# Fitting a minibinder to an Apibacter esterase

The site on this Apibacter esterase poses a problem of mixed chemistry. Aromatic and aliphatic side chains lie among acids and amides on its helices, and beside them runs a strand with backbone groups available for hydrogen bonding. A binder has to cover the greasy patches without stranding their polar neighbors away from water.

The target sequence is: MKKIYFLHGYQTSGKKFNCLQKFYHNFKEYKLICWEWNELMDIPKFLEEKAKILEEDKGDRIIMADSMGANLAWNLVNLFKDIPYVMTNPVFSSEQIKDQKRITSEIKEKIFSATSENILNKNIHLIISKNDEVLYPEYYKKVFNDSLRVLELNDIHAISHMDEYMPLIHQVITEAFAKLKH

The starting design, a minibinder of 92 residues, is: DDDDDDDDDDEEYYVLFAYYLAQFAKQQGIDDTPPFPADYDSSEEYEEAVMQFMIKYSSGRYSLDPPTPEEKREFRREYRARRAARDDDDDD

Backbone model:
Amino acid sequence: MKKIYFLHGYQTSGKKFNCLQKFYHNFKEYKLICWEWNELMDIPKFLEEKAKILEEDKGDRIIMADSMGANLAWNLVNLFKDIPYVMTNPVFSSEQIKDQKRITSEIKEKIFSATSENILNKNIHLIISKNDEVLYPEYYKKVFNDSLRVLELNDIHAISHMDEYMPLIHQVITEAFAKLKH
Amino acid sequence: DDDDDDDDDDEEYYVLFAYYLAQFAKQQGIDDTPPFPADYDSSEEYEEAVMQFMIKYSSGRYSLDPPTPEEKREFRREYRARRAARDDDDDD
Repeated sequence: MKKIYFLHGYQTSGKKFNCLQKFYHNFKEYKLICWEWNELMDIPKFLEEKAKILEEDKGDRIIMADSMGANLAWNLVNLFKDIPYVMTNPVFSSEQIKDQKRITSEIKEKIFSATSENILNKNIHLIISKNDEVLYPEYYKKVFNDSLRVLELNDIHAISHMDEYMPLIHQVITEAFAKLKH
Repeated sequence: DDDDDDDDDDEEYYVLFAYYLAQFAKQQGIDDTPPFPADYDSSEEYEEAVMQFMIKYSSGRYSLDPPTPEEKREFRREYRARRAARDDDDDD
């Protein structure tokens, strides 16, 4: 059983998670587990609880994180440096967001203050929309060197054609599981 | 032992993936023929072959586009033709 722990984006409609569920319905060796969150909860406590789950889970698992969910996942990256991450349009910093008026001081302090700045994990896989209208899509180049594996999509922040890209996204996920160390 | 609905979903997946690998190989100038799904007995064997192909030839960054409706129809025809030819070749 291969487990994908999914962290959704800020105020998600659930469309990306639903697309993953539809695709993996036919792949019975995969289990999707959504780690639902919102900005009103105790984010550090939420992440501490998820870290305990990862410590107790001895099976095959990866973390998949979308947008702001990737910022939350960033706090776990160095604690579990052997767990692979697959990140779609990840937010690494508040300055990556084009419209700064969308980020209140409370959200900025509560969510982004939980982000780790030092990277020990070598198993991070990025999926980036080239036409992202919400984020500066090339910001990851300030975070990572040129050796990083990056799948670029000719799409917007929401990945509007995700159903058609699912074979590619699945390939990234299988590569992530192949690099999993126990 | 899979039911007919699972086979239909598998065909669409395989057609899309065959297209993406052909596009990848063409863009990267790869001489090897990429794995084609109709040539394999199971999805596990095909996915393993794809993973080995991507490990051997992957670059840091790559960008692939979905097929046009015409391209999808072309790959669907190729998939079905290879499946049919494989069934005919089972005779000893």

At the outset, the binder's first helix lays Y13, L16, F17 and Y20 against the target surface around P167. Its second helix reaches target H170 and A178, and a short binder strand pairs with the target backbone at V150 and E152.

All structures and binding outcomes here are computational estimates, and none has been measured. Each candidate carries substitutions in the binder and is compared with the baseline, the best design up to that point.

## S43→L/E47→S

In the binder's second helix, S43 has no steady target contact, while E47 hydrogen bonds to target H170. With S43→L/E47→S, predicted affinity rises sharply, and this candidate becomes the baseline.

Both new residues pack on target F27, and S47 makes a backbone hydrogen bond with target Q171. Binder Y13 and F17 also pick up contacts. Leucine plausibly gives the aromatic ring a nonpolar partner while serine lets the helix settle closer, though their contributions cannot be separated.

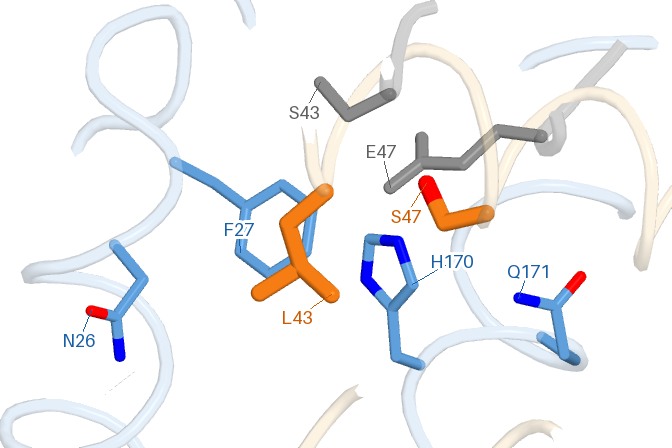
S43→L/E47→S beside target N26, F27, H170 and Q171, with old side chains in gray, new ones in orange and target residues in blue. Each close-up shows one of several predicted models, with close polar atoms joined by dashes; the text follows the consensus of the predictions, so the two can differ.

## S47→L/S58→G

Binder S47 touches target F27 and Q171, and S58, in a loop, hydrogen bonds to target R149. For the S47→L/S58→G variant, predicted affinity falls far below the baseline.

L47 still packs on F27 but loses the Q171 bond, and G58 holds R149 through a backbone bond. Other second-helix contacts disappear too. Leucine may be too bulky here, or glycine may loosen the loop.

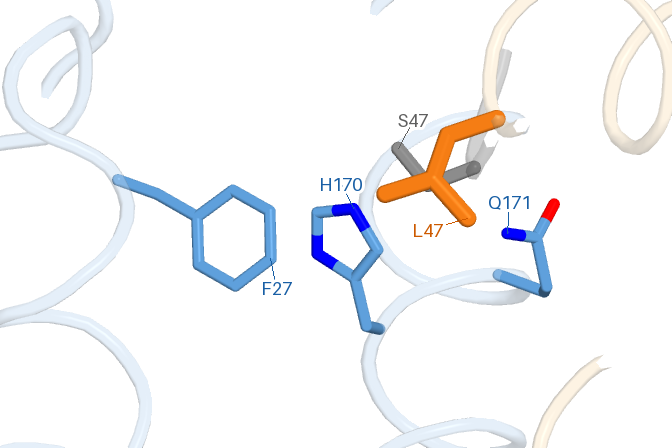
S47→L with target F27, H170 and Q171.

## L43→F/E44→V

Binder L43 and E44 both pack on target F27, with E44 near the like charge of target E29. L43→F/E44→V is predicted to reduce affinity greatly.

F43 keeps the F27 contact, V44 only grazes E29, and binder S47 loses its bond to target Q171. Removing the repulsion evidently cannot make up for the cost, which may come from a rigid ring fitting poorly or from lost packing at position 44.

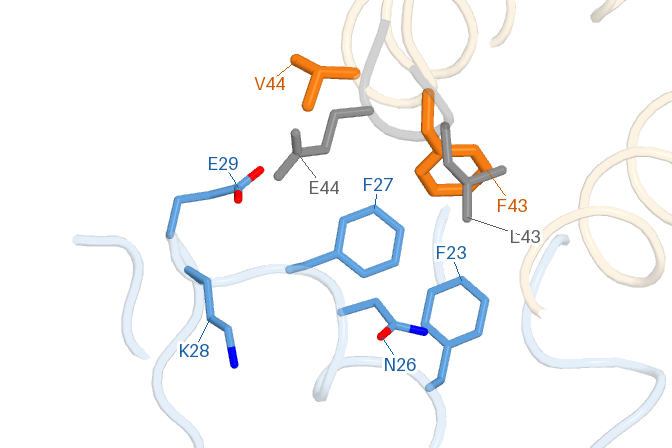
L43→F/E44→V near target F23, N26, F27 and E29.

## Y20→V/I55→Q

Binder Y20 hydrogen bonds to the backbone of target E164 and packs on P167 and L168. I55, in the second helix, rests on target E175. With Y20→V/I55→Q, predicted affinity drops steeply.

V20 still touches P167 and L168 but cannot make the hydrogen bond, and Q55 scarcely reaches E175. Several contacts with target Q171 also vanish. Valine probably covers too little of the surface the ring occupied, although position 55 may share the blame.

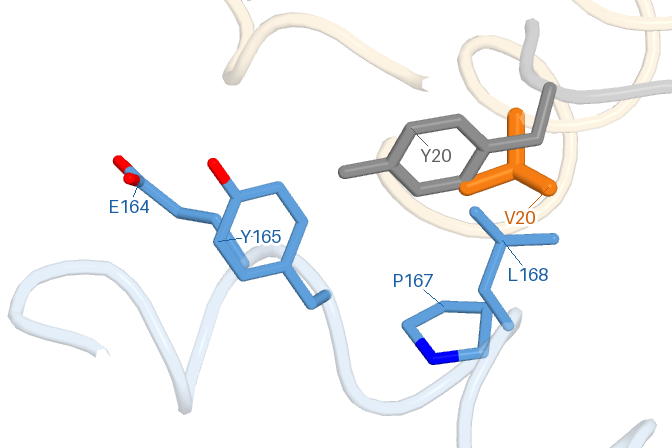
Y20→V against target E164, Y165, P167 and L168.

## F17→Y

Binder F17 sits amid target F23, F27, P167, H170 and Q171. For the F17→Y variant, predicted affinity stays about level, and the baseline stands.

Y17 keeps only F23 and P167. Shedding the other contacts at so little cost suggests that they contribute less than their extent implies.

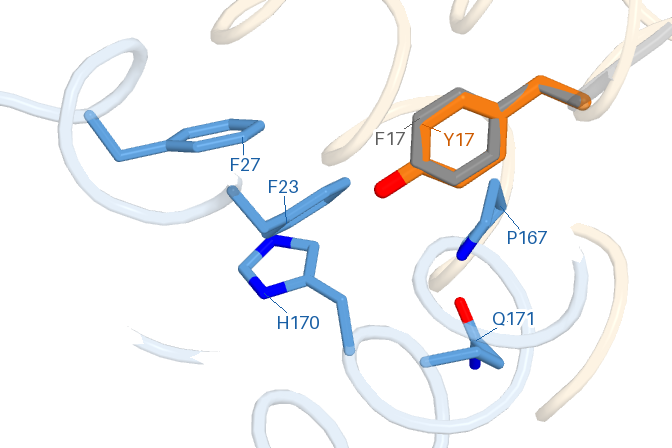
F17→Y among target F23, F27, P167, H170 and Q171.

## Y13→N/M51→Q

Binder Y13 packs on target F23 and N26, while M51 packs on target T174 and makes a backbone hydrogen bond with Q171. Y13→N/M51→Q is predicted to reduce affinity.

N13 retains only F23. Q51 keeps methionine's contacts and adds packing on Q171, but binder F17 and S47 lose their hold on that residue. Both substitutions replace a largely nonpolar side chain with an amide, which likely makes burial less rewarding.

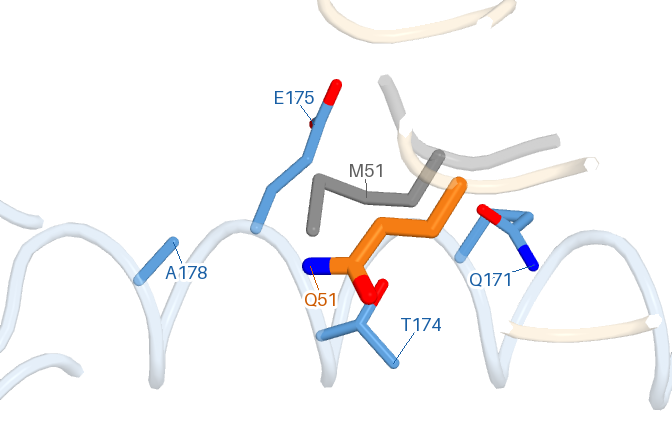
M51→Q beside target Q171, T174, E175 and A178.

## D10→H/P66→I

Binder D10, in the first helix, only brushes target N26, and P66, in the loop after the strand, packs on target E164 and Y165. With D10→H/P66→I, predicted affinity rises, and both substitutions enter the baseline.

H10 packs on N26 and hydrogen bonds to it. I66 keeps proline's partners and also reaches target H161, while binder L16 gains E164. Broader coverage of the site could explain the gain, with neither substitution tested alone.

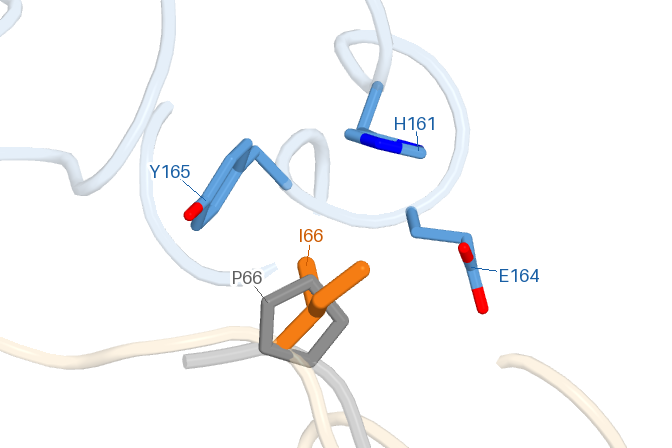
P66→I with target H161, E164 and Y165.

## Y20→F

The hydroxyl of binder Y20 bonds to the backbone of target E164, and its ring lies on P167 and L168. For the Y20→F variant, predicted affinity holds steady, so tyrosine stays.

F20 gives up the hydrogen bond but packs on E164, Y165, P167 and L168. The ring appears to matter more than the hydroxyl.

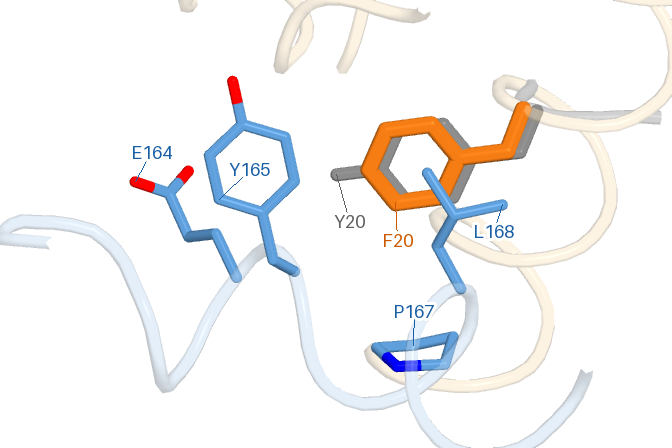
Y20→F against target E164, Y165, P167 and L168.

## E12→Q

Binder E12, in the first helix, lies near target E164, another acid. E12→Q is predicted to preserve affinity and is not adopted.

Q12 has no steady target contact, and binder R61 loses a hydrogen bond to target Y140. The repulsion that glutamine removes may be weak, perhaps because water screens it.

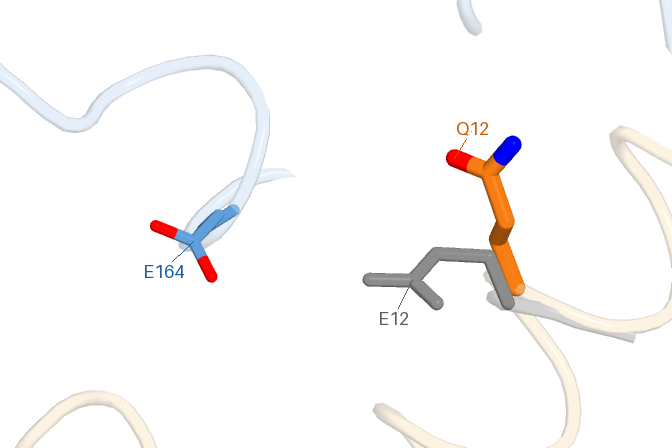
E12→Q near target E164.

## E12→S

Serine removes the same charge near target E164 and also shortens the side chain. With E12→S, predicted affinity is essentially unchanged, and the baseline keeps E12.

S12 likewise finds no lasting partner. Position 12 seems to have little say in this interface.

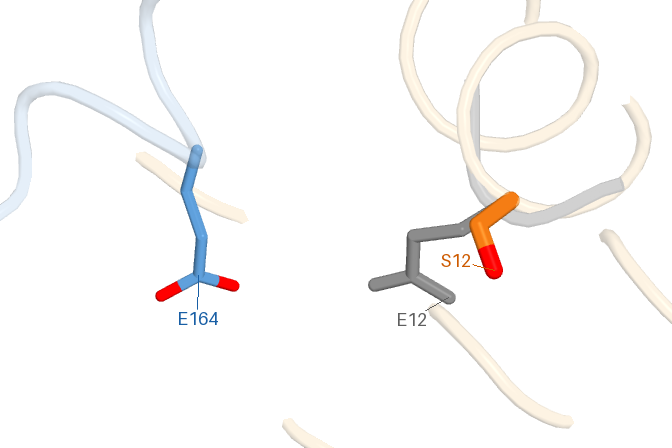
E12→S near target E164.

## F17→A

In the current baseline, binder F17 packs on target F23, F27, P167 and H170. For the F17→A variant, predicted affinity rises, making it the new baseline.

A17 hardly touches P167, but binder Y13, a helical turn away, gains F27, P167 and H170. The likely explanation is that a ring at position 17, whether phenylalanine or tyrosine, competes for space Y13 can use well. The gain comes even though binder H10 loses its hydrogen bond to target N26, and binder E44 and S47 leave F27.

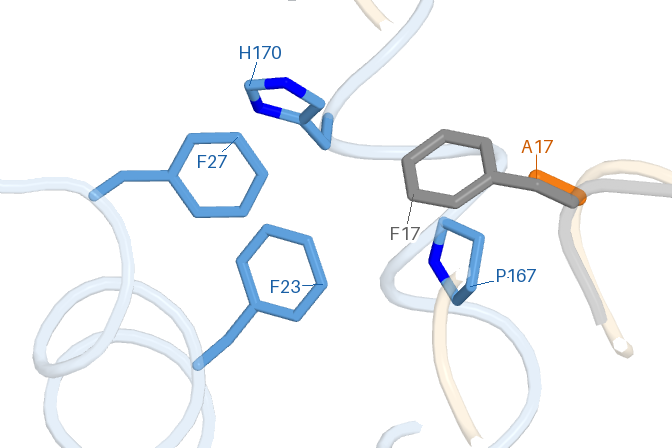
F17→A among target F23, F27, P167 and H170.

## Y20→L/Y62→R

Binder Y20 lies on target P167 and L168 and bonds to the E164 backbone. Y62, in the binder strand, pairs with target V150 and E152, packs on L151 and hydrogen bonds to Q171. Y20→L/Y62→R is predicted to reduce affinity sharply.

L20 keeps the packing without the hydrogen bond. R62 preserves the strand pairing and L151 contact and forms a salt bridge with target E175, but it loses Q171 and approaches the positive charge of target R149. That repulsion and the loss of either ring are all plausible costs.

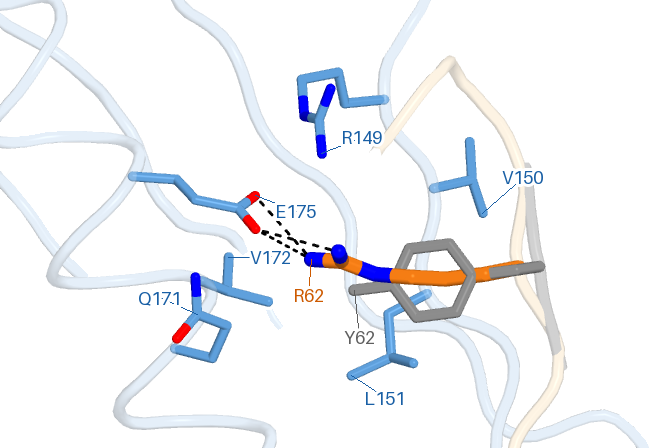
Y62→R with target R149, V150, L151, Q171 and E175.

## Y20→I/R61→M

Here Y20, the ring over target P167 and L168, changes together with binder R61, which bonds to target Y140 and packs on V150 and E152 near the like charge of K141. With Y20→I/R61→M, predicted affinity falls a long way.

I20 loses the E164 bond. M61 keeps its packing and escapes the repulsion but loses Y140, and binder S63 lets go of target K130. Valine, leucine and isoleucine at position 20 have now each accompanied a large predicted loss, which points to a need for an aromatic ring, though each came with a second substitution.

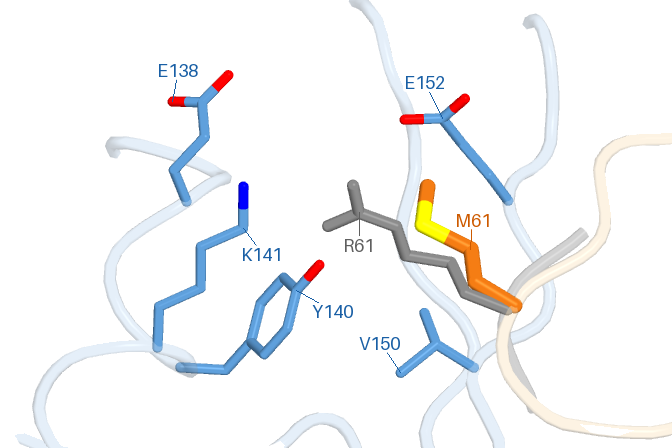
R61→M beside target Y140, K141, V150 and E152.

## H10→Q

Binder H10 now simply packs on target N26. For the H10→Q variant, predicted affinity stays level, and histidine remains.

Q10 makes only glancing contact with N26, so this interaction seems to add little in the current baseline.

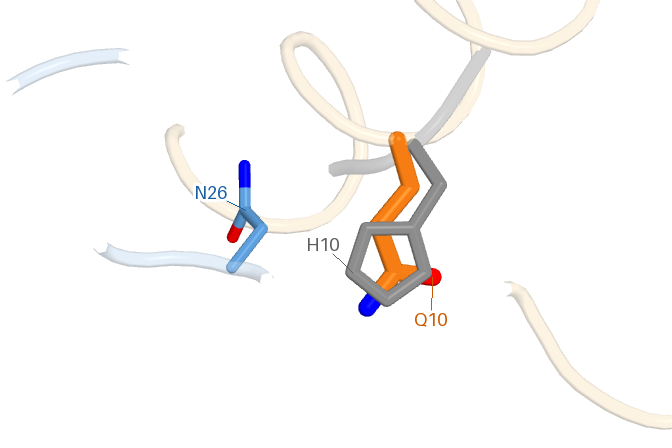
H10→Q near target N26.

## L16→P/L43→I

Binder L16 packs on target E164 and P167, and L43 on target N26 and F27. L16→P/L43→I is predicted to leave affinity about the same and is not carried forward.

P16 keeps P167, I43 keeps F27, and binder K72 gains a salt bridge with E164. Isoleucine plausibly supplies similar nonpolar bulk to leucine. Proline usually disturbs a helix, and the contacts do not clearly explain its tolerance here.

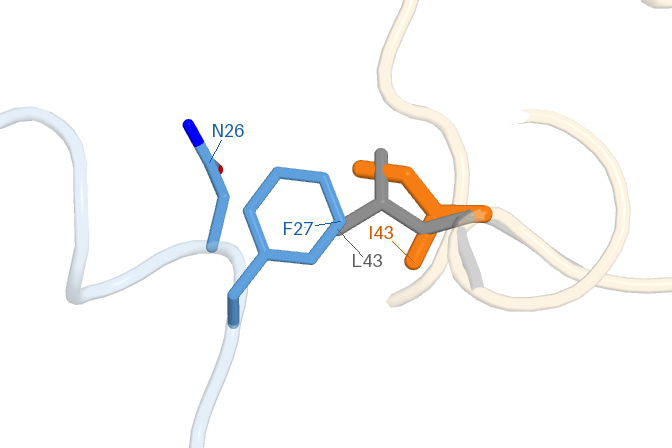
L43→I with target N26 and F27.

## L16→A/Y62→V

Binder L16 covers target E164 and P167, while the side chain of Y62 engages target L151 and Q171. With L16→A/Y62→V, predicted affinity falls.

A16 keeps P167, as proline did. V62 maintains the backbone pairing but loses both side-chain contacts, and binder S47 loses a hydrogen bond to target H170. Since position 16 tolerated a similar loss of contact, the missing tyrosine is the likelier cause.

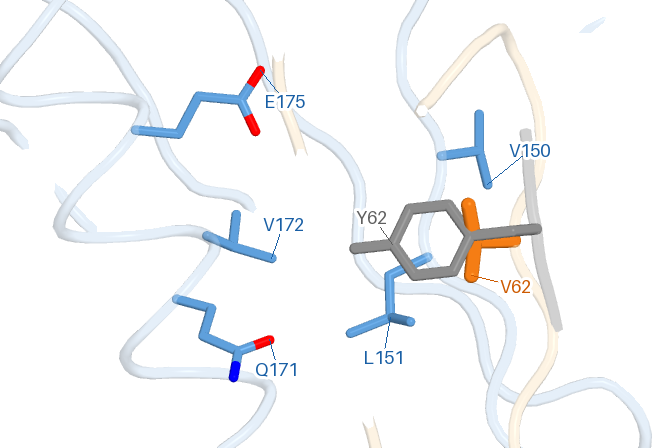
Y62→V with target V150, L151, Q171 and E175.

## L43→F/R61→K

Binder L43 rests on target N26 and F27, and R61 bonds to target Y140 while packing on V150 and E152. For the L43→F/R61→K variant, predicted affinity falls below the baseline.

F43 touches only F27, and binder Y13 loses that residue. K61 trades the Y140 bond for a salt bridge with E152 and stays near target K141. Phenylalanine at 43 again accompanies a loss, suggesting crowding around F27, though lysine may contribute.

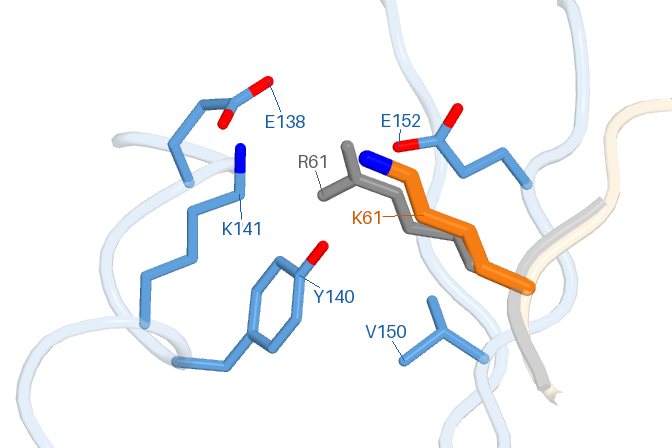
R61→K beside target Y140, K141, V150 and E152.

## What this target wants

The best design is the F17→A candidate, which carries D10→H/F17→A/S43→L/E47→S/P66→I. Its interface is modelled with confidence, and its predicted affinity is far above that of the starting design.

Its sequence is: DDDDDDDDDHEEYYVLAAYYLAQFAKQQGIDDTPPFPADYDSLEEYSEAVMQFMIKYSSGRYSLDIPTPEEKREFRREYRARRAARDDDDDD

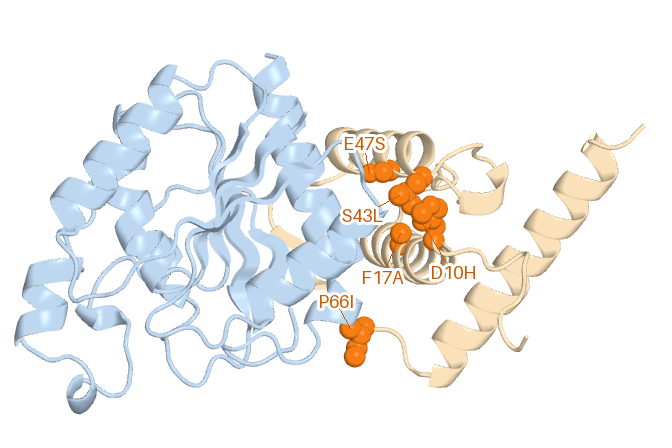
The final complex, with the target in pale blue, the binder in pale orange and side chains that differ from the start as orange spheres.

On the binder's first helix, the predictions favor Y13 against target F23, F27, P167 and H170, with a small residue at 17 to leave it room. They also favor an aromatic ring at 20, tyrosine or phenylalanine, over target P167 and L168. Positions 10, 12 and 16 look more forgiving.

On the second helix, the preference is for leucine or isoleucine at 43 against target F27, a small serine at 47 near H170, and methionine at 51 along T174, E175 and A178. The binder strand keeps its backbone pairing with target V150 and E152 and does best with R61 and Y62, while I66 extends the coverage to target H161. Most of these preferences come from paired substitutions, so they are less certain than the one at 17.

The predictions argue against bulk at 17 or 47, phenylalanine at 43, aliphatic replacements for the rings at 20 and 62, and amides at 13 and 51 together. Removing a like charge or adding a salt bridge brings no predicted gain in these candidates, so the safer guide is how well each side chain fits the space available.